# Reviewing a minibinder against a mycobacterial YCII-related protein

An arginine stands out on one helix of the YCII-related domain-containing protein from Mycobacteriaceae, in a site that mixes acidic side chains with hydrophobic ones. A 93-residue helical minibinder is modelled against this surface. All structures and outcomes here are computed, with binding inferred from predicted complexes rather than measured.

Target sequence: MFLFRLIPPRADFAQTMTDIEQHTMHLHMTYWQELLAAGRVVVYGPVADPEGVWGLGVLRAADRAEALAIAEDDPSVRAGVNTFEVLEIMGGTTG

Starting binder sequence: SVTQLKIELIDVATEMTKYVRLDVKDAKNKADMREVIREIFSVVKEGASKEKIKKIIKAYKKAMKGLDKKTKKEFKKLFKKAMKLIKKLLAAN

A model of the two together, with the target as the first chain:
Amino acid sequence: MFLFRLIPPRADFAQTMTDIEQHTMHLHMTYWQELLAAGRVVVYGPVADPEGVWGLGVLRAADRAEALAIAEDDPSVRAGVNTFEVLEIMGGTTG
Amino acid sequence: SVTQLKIELIDVATEMTKYVRLDVKDAKNKADMREVIREIFSVVKEGASKEKIKKIIKAYKKAMKGLDKKTKKEFKKLFKKAMKLIKKLLAAN
Repeated sequence: MFLFRLIPPRADFAQTMTDIEQHTMHLHMTYWQELLAAGRVVVYGPVADPEGVWGLGVLRAADRAEALAIAEDDPSVRAGVNTFEVLEIMGGTTG
Repeated sequence: SVTQLKIELIDVATEMTKYVRLDVKDAKNKADMREVIREIFSVVKEGASKEKIKKIIKAYKKAMKGLDKKTKKEFKKLFKKAMKLIKKLLAAN
């Protein structure tokens, strides 16, 4: 399993989105809903970090290359609105 | 408006991304088609120009070489939509 962290361009992104950013984030949400429906996601959602909201995803992928391909196809990443990081979850346990 | 045209372009480029993700199996074909999509997305951030359009068309021609007839037809539909929007963005400069 792989941790996906979606990194906003600024700390107050959730409160200050432009029209392009809002639309891009709608497409981002649709993409993750599709990933969930395809069985590729354990959990996803916004994290209420006091330093600014960011996006969490836990991906089912065969390897890091597949996890990166999934992350790079995110509309928010492709449009250059957000950056990301992908980290392997060592010994992950699901309920 | 320029904002609305960019939004529509993002929609088309995202649809292209989804098609390649779900319906294209060959790794080389995927890579070539993703390069076309990457160049299209760069118009949102960098703006439209004659140079950018030329680069996009070059990438598109490369991607089309490796595709079967059905995939060519489907990708071409989406590519034409993207190019209409990019040309409108160029005219709005």

That arginine, target Arg78, initially lies against binder Thr17 and Phe41, close to binder Arg34. The binder's first helix runs past target Ile20, His23 and Leu27 toward Tyr31 and Glu34, while its second meets target Asp73, Arg78 and Ala79. Every mutation is in the binder, and each design is built from and compared with the working design, the best one so far.

## 1. p.Lys18Arg/p.Asp23Thr

With p.Lys18Arg/p.Asp23Thr, predicted affinity increases. In helix 1, binder Arg18 keeps the salt bridge that lysine makes with target Glu34 and also packs against that residue. Binder position 23 has no consistent target contact in either form. Arginine's broad guanidinium group may fit the glutamate better, though the two mutations are not separated. Both enter the working design.

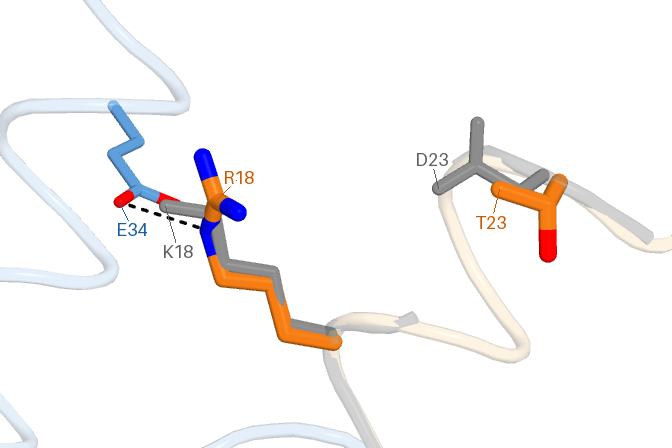
Close-up of p.Lys18Arg/p.Asp23Thr with target Glu34, showing old side chains in gray, new ones in orange and target residues in blue. Dashes in these pictures mark polar contacts in a single prediction; the text follows the consensus of the predictions, so the two can differ.

## 2. p.Glu8Lys

Predicted affinity stays about the same after p.Glu8Lys. Neither side chain at this helix 1 position steadily touches the target, which probably explains why a charge reversal is tolerated. The working design keeps Glu8.

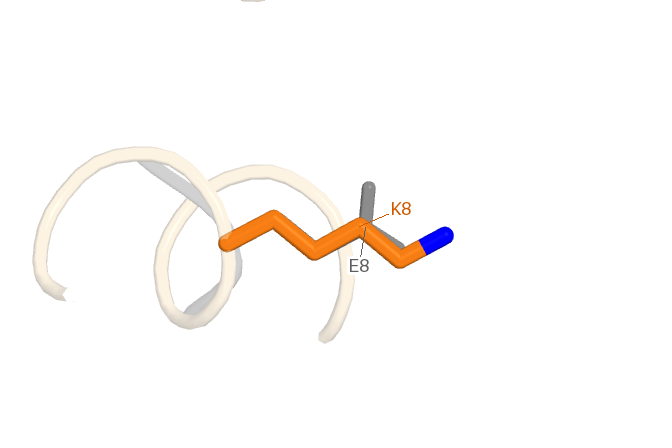
Close-up of p.Glu8Lys, with no target residue near enough to draw.

## 3. p.Ile7Asp

The mutation p.Ile7Asp sharply decreases predicted affinity. Binder Ile7, in helix 1, rests against target Ile20 and His23, but with aspartate the binder cannot be placed reliably. A likely reason is that a short, charged side chain gives up hydrophobic packing and is costly to shield from water. Ile7 stays.

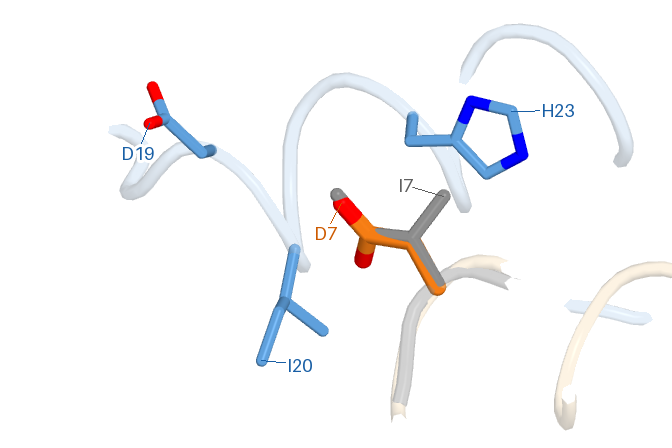
The p.Ile7Asp variant laid onto the earlier design's pose, with target Asp19, Ile20 and His23.

## 4. p.Arg18Lys/p.Ala27Glu

Combining p.Arg18Lys/p.Ala27Glu brings a large decrease in predicted affinity. Binder Lys18 still forms a salt bridge with target Glu34 but lacks arginine's packing. Position 27, in binder helix 2, makes no lasting target contact before or after. The lost packing could matter, or glutamate could disturb the binder itself; the contacts alone do not explain so large a drop. Neither mutation is kept.

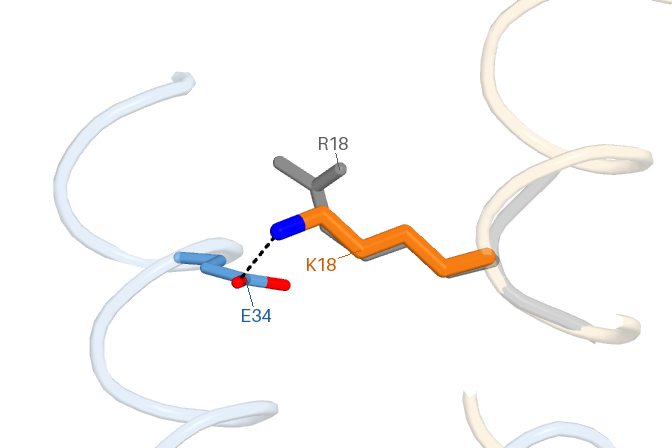
Close-up of p.Arg18Lys beside target Glu34.

## 5. p.Glu39Ala

Predicted affinity increases with p.Glu39Ala. This helix 2 position does not consistently reach the target as either residue, so no direct contact accounts for the gain. Alanine favors helices and may steady this one, or removing a negative charge may suit a site with several acidic residues. Ala39 is carried forward.

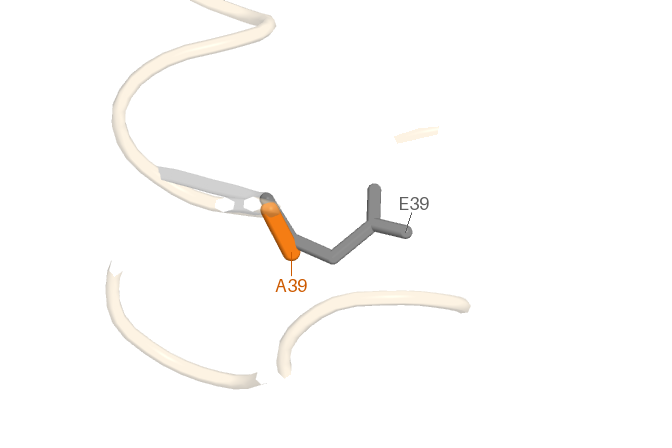
Close-up of p.Glu39Ala, with no target residue within drawing range.

## 6. p.Thr14Val

After p.Thr14Val, predicted affinity decreases. Both side chains pack from helix 1 against target Leu27 and Pro75. Elsewhere, binder Ile37 loses its packing on target Arg78, and binder Arg38 no longer sits near that arginine. Valine has nearly threonine's shape but lacks its hydroxyl, so that polar group may help set how the helices meet the target. Thr14 is retained.

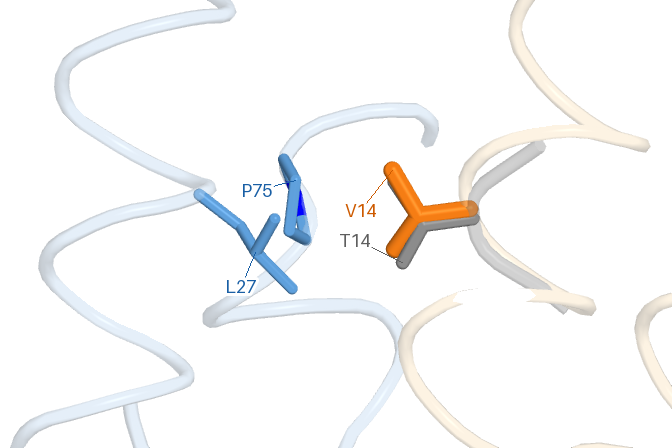
Close-up of p.Thr14Val with target Leu27 and Pro75.

## 7. p.Ala13Gly/p.Lys70Ala

The pair p.Ala13Gly/p.Lys70Ala increases predicted affinity. Neither position, in helices 1 and 4 respectively, has a steady target contact before or after. However, binder Ile10 now packs against target Ala79, and binder Thr17 gains a hydrogen bond to target Arg78. Removing a methyl group at position 13 may let helix 1 settle differently, but either mutation could be responsible. Both join the working design.

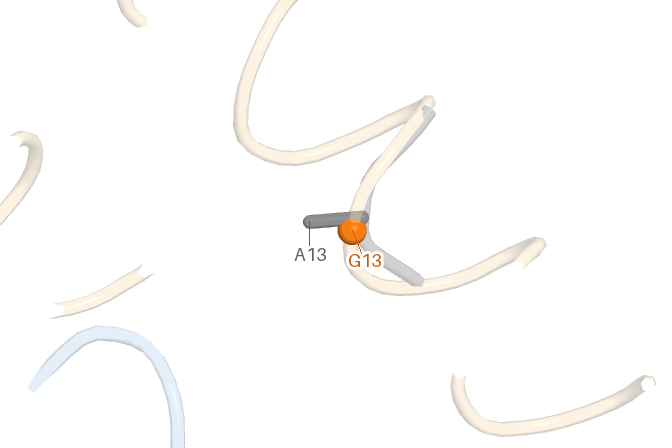
Close-up of p.Ala13Gly, with no target residue close enough to appear.

## 8. p.Arg34Ile/p.Val44Met

Predicted affinity decreases steeply with p.Arg34Ile/p.Val44Met, both in helix 2. Binder position 34 loses its salt bridge to target Asp73 and only grazes target Arg78. Where binder Val44 packs against target Ala79, methionine merely brushes target Ile20 and Ala79.

Binder Thr17 also loses its hydrogen bond, and binder Arg18 and Lys45 stop packing on target Glu34 and Ala79, respectively. A new salt bridge from binder Arg38 to target Glu72 apparently cannot compensate. Lost charge pairing and a poorer fit may both contribute, and the pair is dropped.

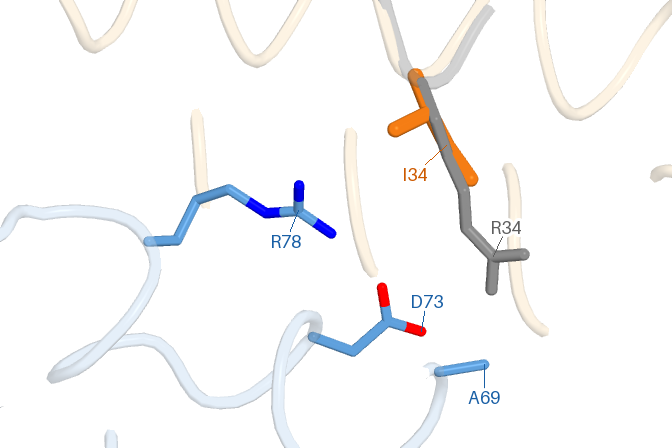
Close-up of p.Arg34Ile with target Ala69, Asp73 and Arg78.

## 9. p.Asp11Ser/p.Phe41Leu

With p.Asp11Ser/p.Phe41Leu, predicted affinity decreases greatly. In helix 1, binder Ser11 preserves aspartate's hydrogen bond to target His23 but not its packing. In helix 2, binder Leu41 still meets target Arg78 but loses target Ala79, as do binder Val44 and Lys45.

Binder Ile7 gains packing on target Asp19 and a backbone hydrogen bond to target His23, while binder Arg34 gains a backbone hydrogen bond to target Arg78. This suggests a shifted fit around the smaller side chains, whose separate effects are unknown. The working design is unchanged.

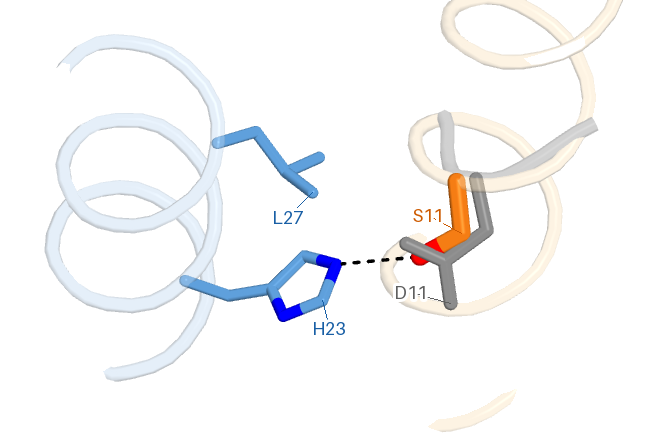
Close-up of p.Asp11Ser with target His23 and Leu27.

## 10. p.Glu51Lys/p.Ile86Val

The mutations p.Glu51Lys/p.Ile86Val leave predicted affinity essentially level. They lie in helices 3 and 4, and neither position engages the target steadily in either form, which fits the lack of effect. Neither is adopted.

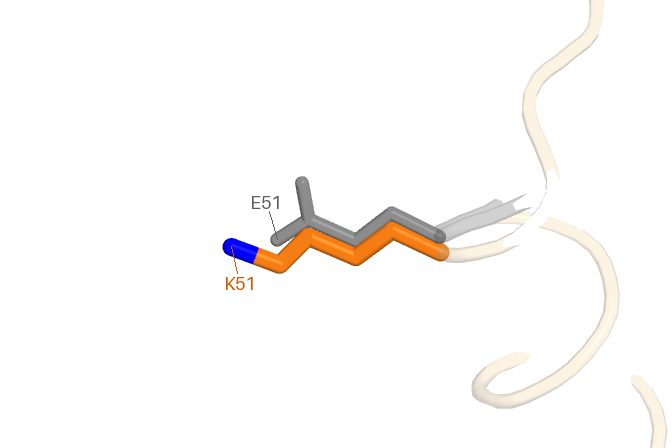
Close-up of p.Glu51Lys, with no target residue near enough to show.

## 11. p.Thr17Ser

Predicted affinity holds roughly steady with p.Thr17Ser. In helix 1, serine keeps the hydrogen bond to target Arg78 but gives up threonine's packing on target Asp73. Binder Arg38 also gains a salt bridge to target Glu72. The hydroxyl may be the more important part of threonine here, or the new bridge may offset the loss. Thr17 remains.

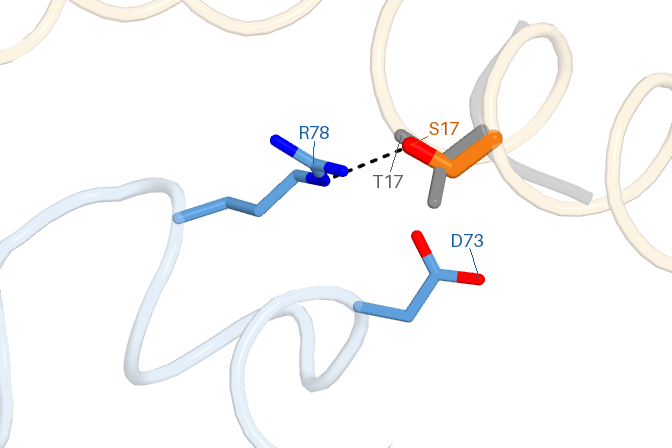
Close-up of p.Thr17Ser with target Asp73 and Arg78.

## 12. p.Arg18Ile/p.Phe41Val

For p.Arg18Ile/p.Phe41Val, the decrease in predicted affinity is large. In the working design, Arg18 pairs with target Glu34 and binder Phe41 covers target Arg78 and Ala79; the variant has no dependable binding arrangement. Isoleucine cannot form a salt bridge, and valine has much less reach than phenylalanine, so either loss could be responsible. Both mutations are discarded.

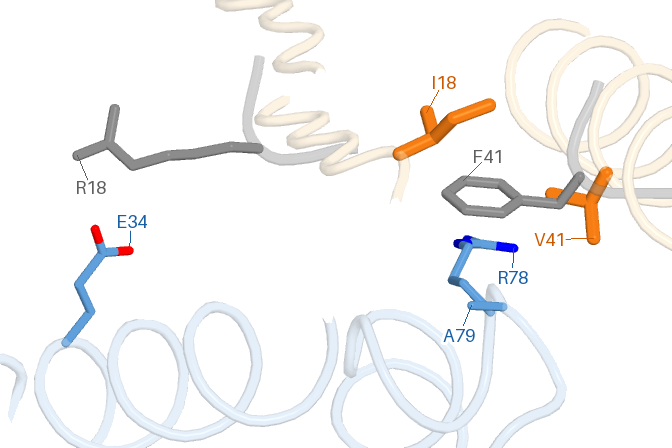
The p.Arg18Ile/p.Phe41Val variant laid onto the earlier design's pose, with target Glu34, Arg78 and Ala79.

## 13. p.Ile37Gln

On its own, p.Ile37Gln strongly decreases predicted affinity. Binder Ile37, in helix 2, lies against target Arg78, whereas the glutamine complex is too uncertain to assign contacts. Arginine has a hydrocarbon stem beneath its charged tip, and a branched hydrophobic neighbor may support it better than a flexible amide does. Ile37 is kept.

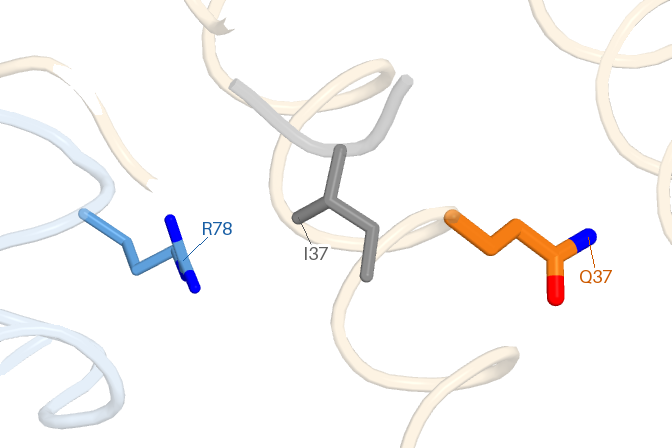
The p.Ile37Gln variant laid onto the earlier design's pose, with target Arg78.

## 14. p.Lys77Arg

Predicted affinity is about the same after p.Lys77Arg. The exchange preserves a positive charge in helix 4, where neither residue makes a persistent target contact. The working design retains Lys77.

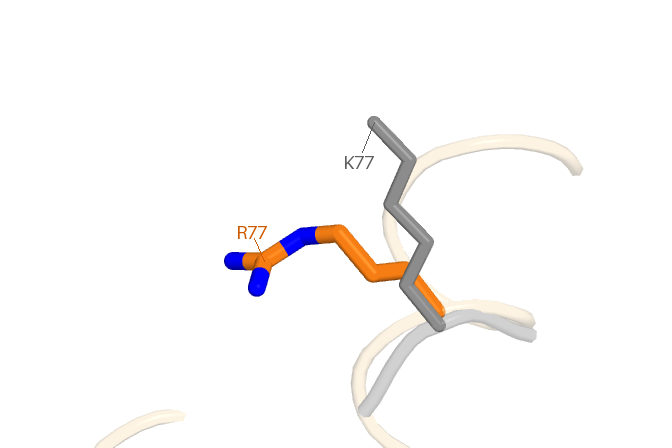
Close-up of p.Lys77Arg, with no target residue close enough to draw.

## 15. p.Phe41Arg

With p.Phe41Arg, predicted affinity decreases severely. Phenylalanine packs against target Arg78 and Ala79, and with arginine in its place the binder's position becomes uncertain. Replacing an aromatic face with a positive charge beside target Arg78 plausibly removes packing and adds repulsion. A need for the ring would also fit the leucine and valine designs, though each includes another mutation. Phe41 stays.

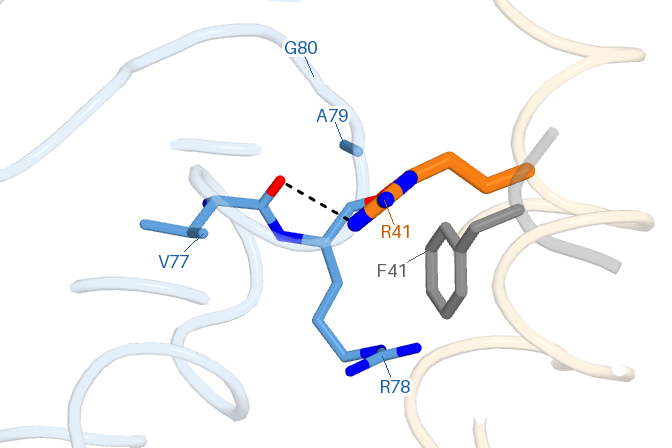
Close-up of p.Phe41Arg with target Val77, Arg78, Ala79 and Gly80.

## 16. p.Lys6Ile/p.Arg18Lys

The combination p.Lys6Ile/p.Arg18Lys makes no appreciable difference to predicted affinity. In helix 1, binder Ile6 packs on target Ile20 as lysine does. Binder Lys18 again keeps the salt bridge to target Glu34 without the packing. Lysine is therefore tolerated in this setting, which casts suspicion on p.Ala27Glu in design 4, although Ile6 or the intervening mutations could be compensating. Neither mutation is carried forward.

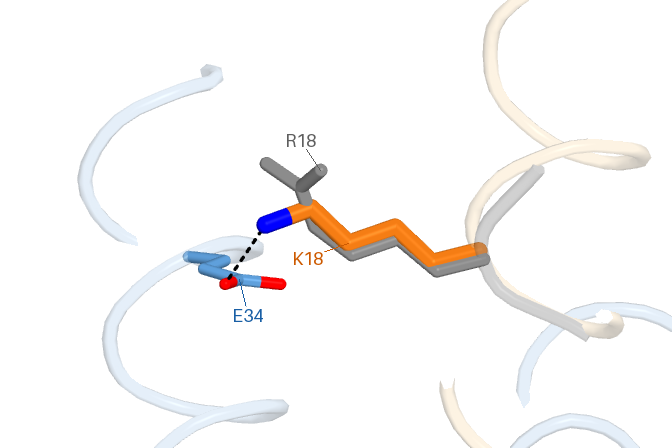
Close-up of p.Arg18Lys with target Glu34.

## 17. p.Ile10Met/p.Arg18His

Predicted affinity decreases sharply with p.Ile10Met/p.Arg18His. Binder position 10, in helix 1, switches from target Ala79 to target Ile20, while binder His18 scarcely reaches target Glu34 and forms no salt bridge. Binder Ile7 loses target Ile20, and binder Thr14 loses target Leu27 and Pro75. The longer methionine may displace the helix, and the mostly neutral histidine is probably a poor substitute for arginine. Their shares cannot be separated, and neither is kept.

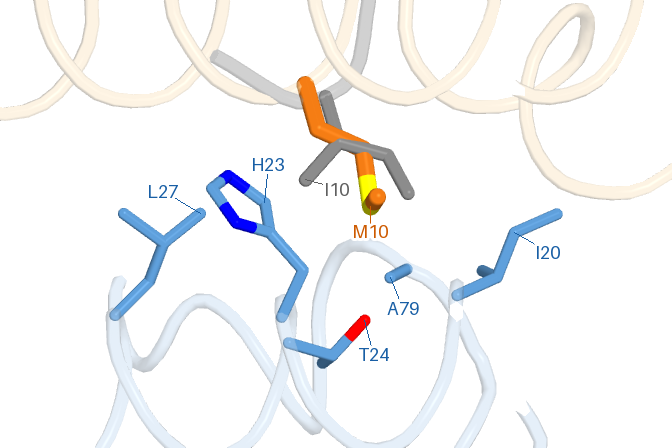
Close-up of p.Ile10Met with target Ile20, His23, Thr24, Leu27 and Ala79.

## 18. p.Asp11Tyr/p.Arg34Gln

Introducing p.Asp11Tyr/p.Arg34Gln decreases predicted affinity. Binder Tyr11 retains the hydrogen bond and packing with target His23 and extends to target Leu27, while binder Ile7 gains contact with target Asp19. Binder Gln34, however, only skims target Asp73 and Arg78, with no salt bridge, and binder Thr17 loses its hydrogen bond to target Arg78. These polar losses, also seen in design 8, may outweigh the added packing, though neither mutation is tested alone. The pair is not adopted.

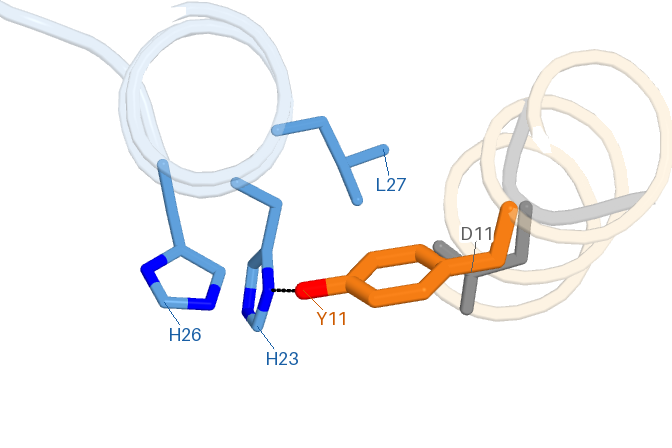
Close-up of p.Asp11Tyr with target His23, His26 and Leu27.

## The resulting binder

The best overall is design 7, carrying p.Ala13Gly/p.Lys18Arg/p.Asp23Thr/p.Glu39Ala/p.Lys70Ala. Its predicted affinity is far higher than the starting binder's, and its interface is modelled with confidence. Among the mutated residues, only Arg18 steadily contacts the target, so part of the gain appears to be indirect.

Final binder sequence: SVTQLKIELIDVGTEMTRYVRLTVKDAKNKADMREVIRAIFSVVKEGASKEKIKKIIKAYKKAMKGLDKATKKEFKKLFKKAMKLIKKLLAAN

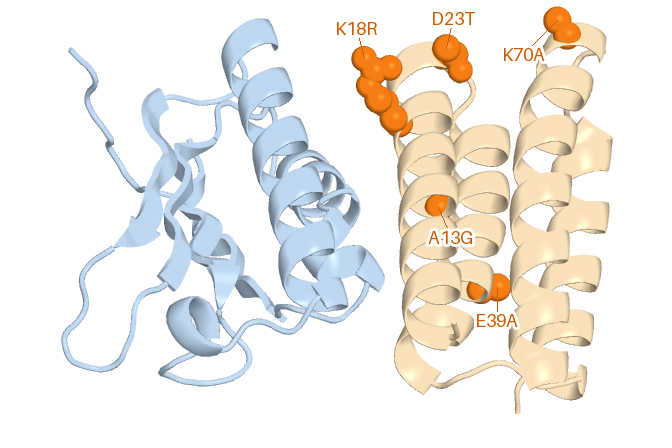
The whole final complex, with the target in pale blue, the binder in pale orange and side chains that differ from the start as orange spheres.

## What this target wants from a binder

The predictions favor hydrophobic packing from both contacting helices. Binder Ile7 meets target Ile20 and His23, with binder Thr3 and Lys6 also on Ile20. Binder Ile37 and the aromatic Phe41 lie against target Arg78, while binder Ile10, Phe41, Val44 and Lys45 gather around target Ala79. Single mutations give the firmest evidence for nonpolar side chains at binder positions 7, 37 and 41.

Around that packing, the models favor long, positive side chains facing the target's acids: binder Arg18 and Arg21 at target Glu34, and binder Arg34 at target Asp73. Lysine can serve at position 18 in at least one setting, Arg21 is untested, and support for Arg34 comes only from paired mutations. On binder helix 1, threonine is preferred to valine at position 14, either threonine or serine supplies the hydroxyl at 17, and Asp11 both packs against and hydrogen-bonds to target His23.

The predictions argue against polar or charged residues at binder positions 7, 37 and 41. Less directly, they also discourage shrinking Phe41, removing the charge at 18 or 34, and placing methionine at 10 or 44 beside target Ala79.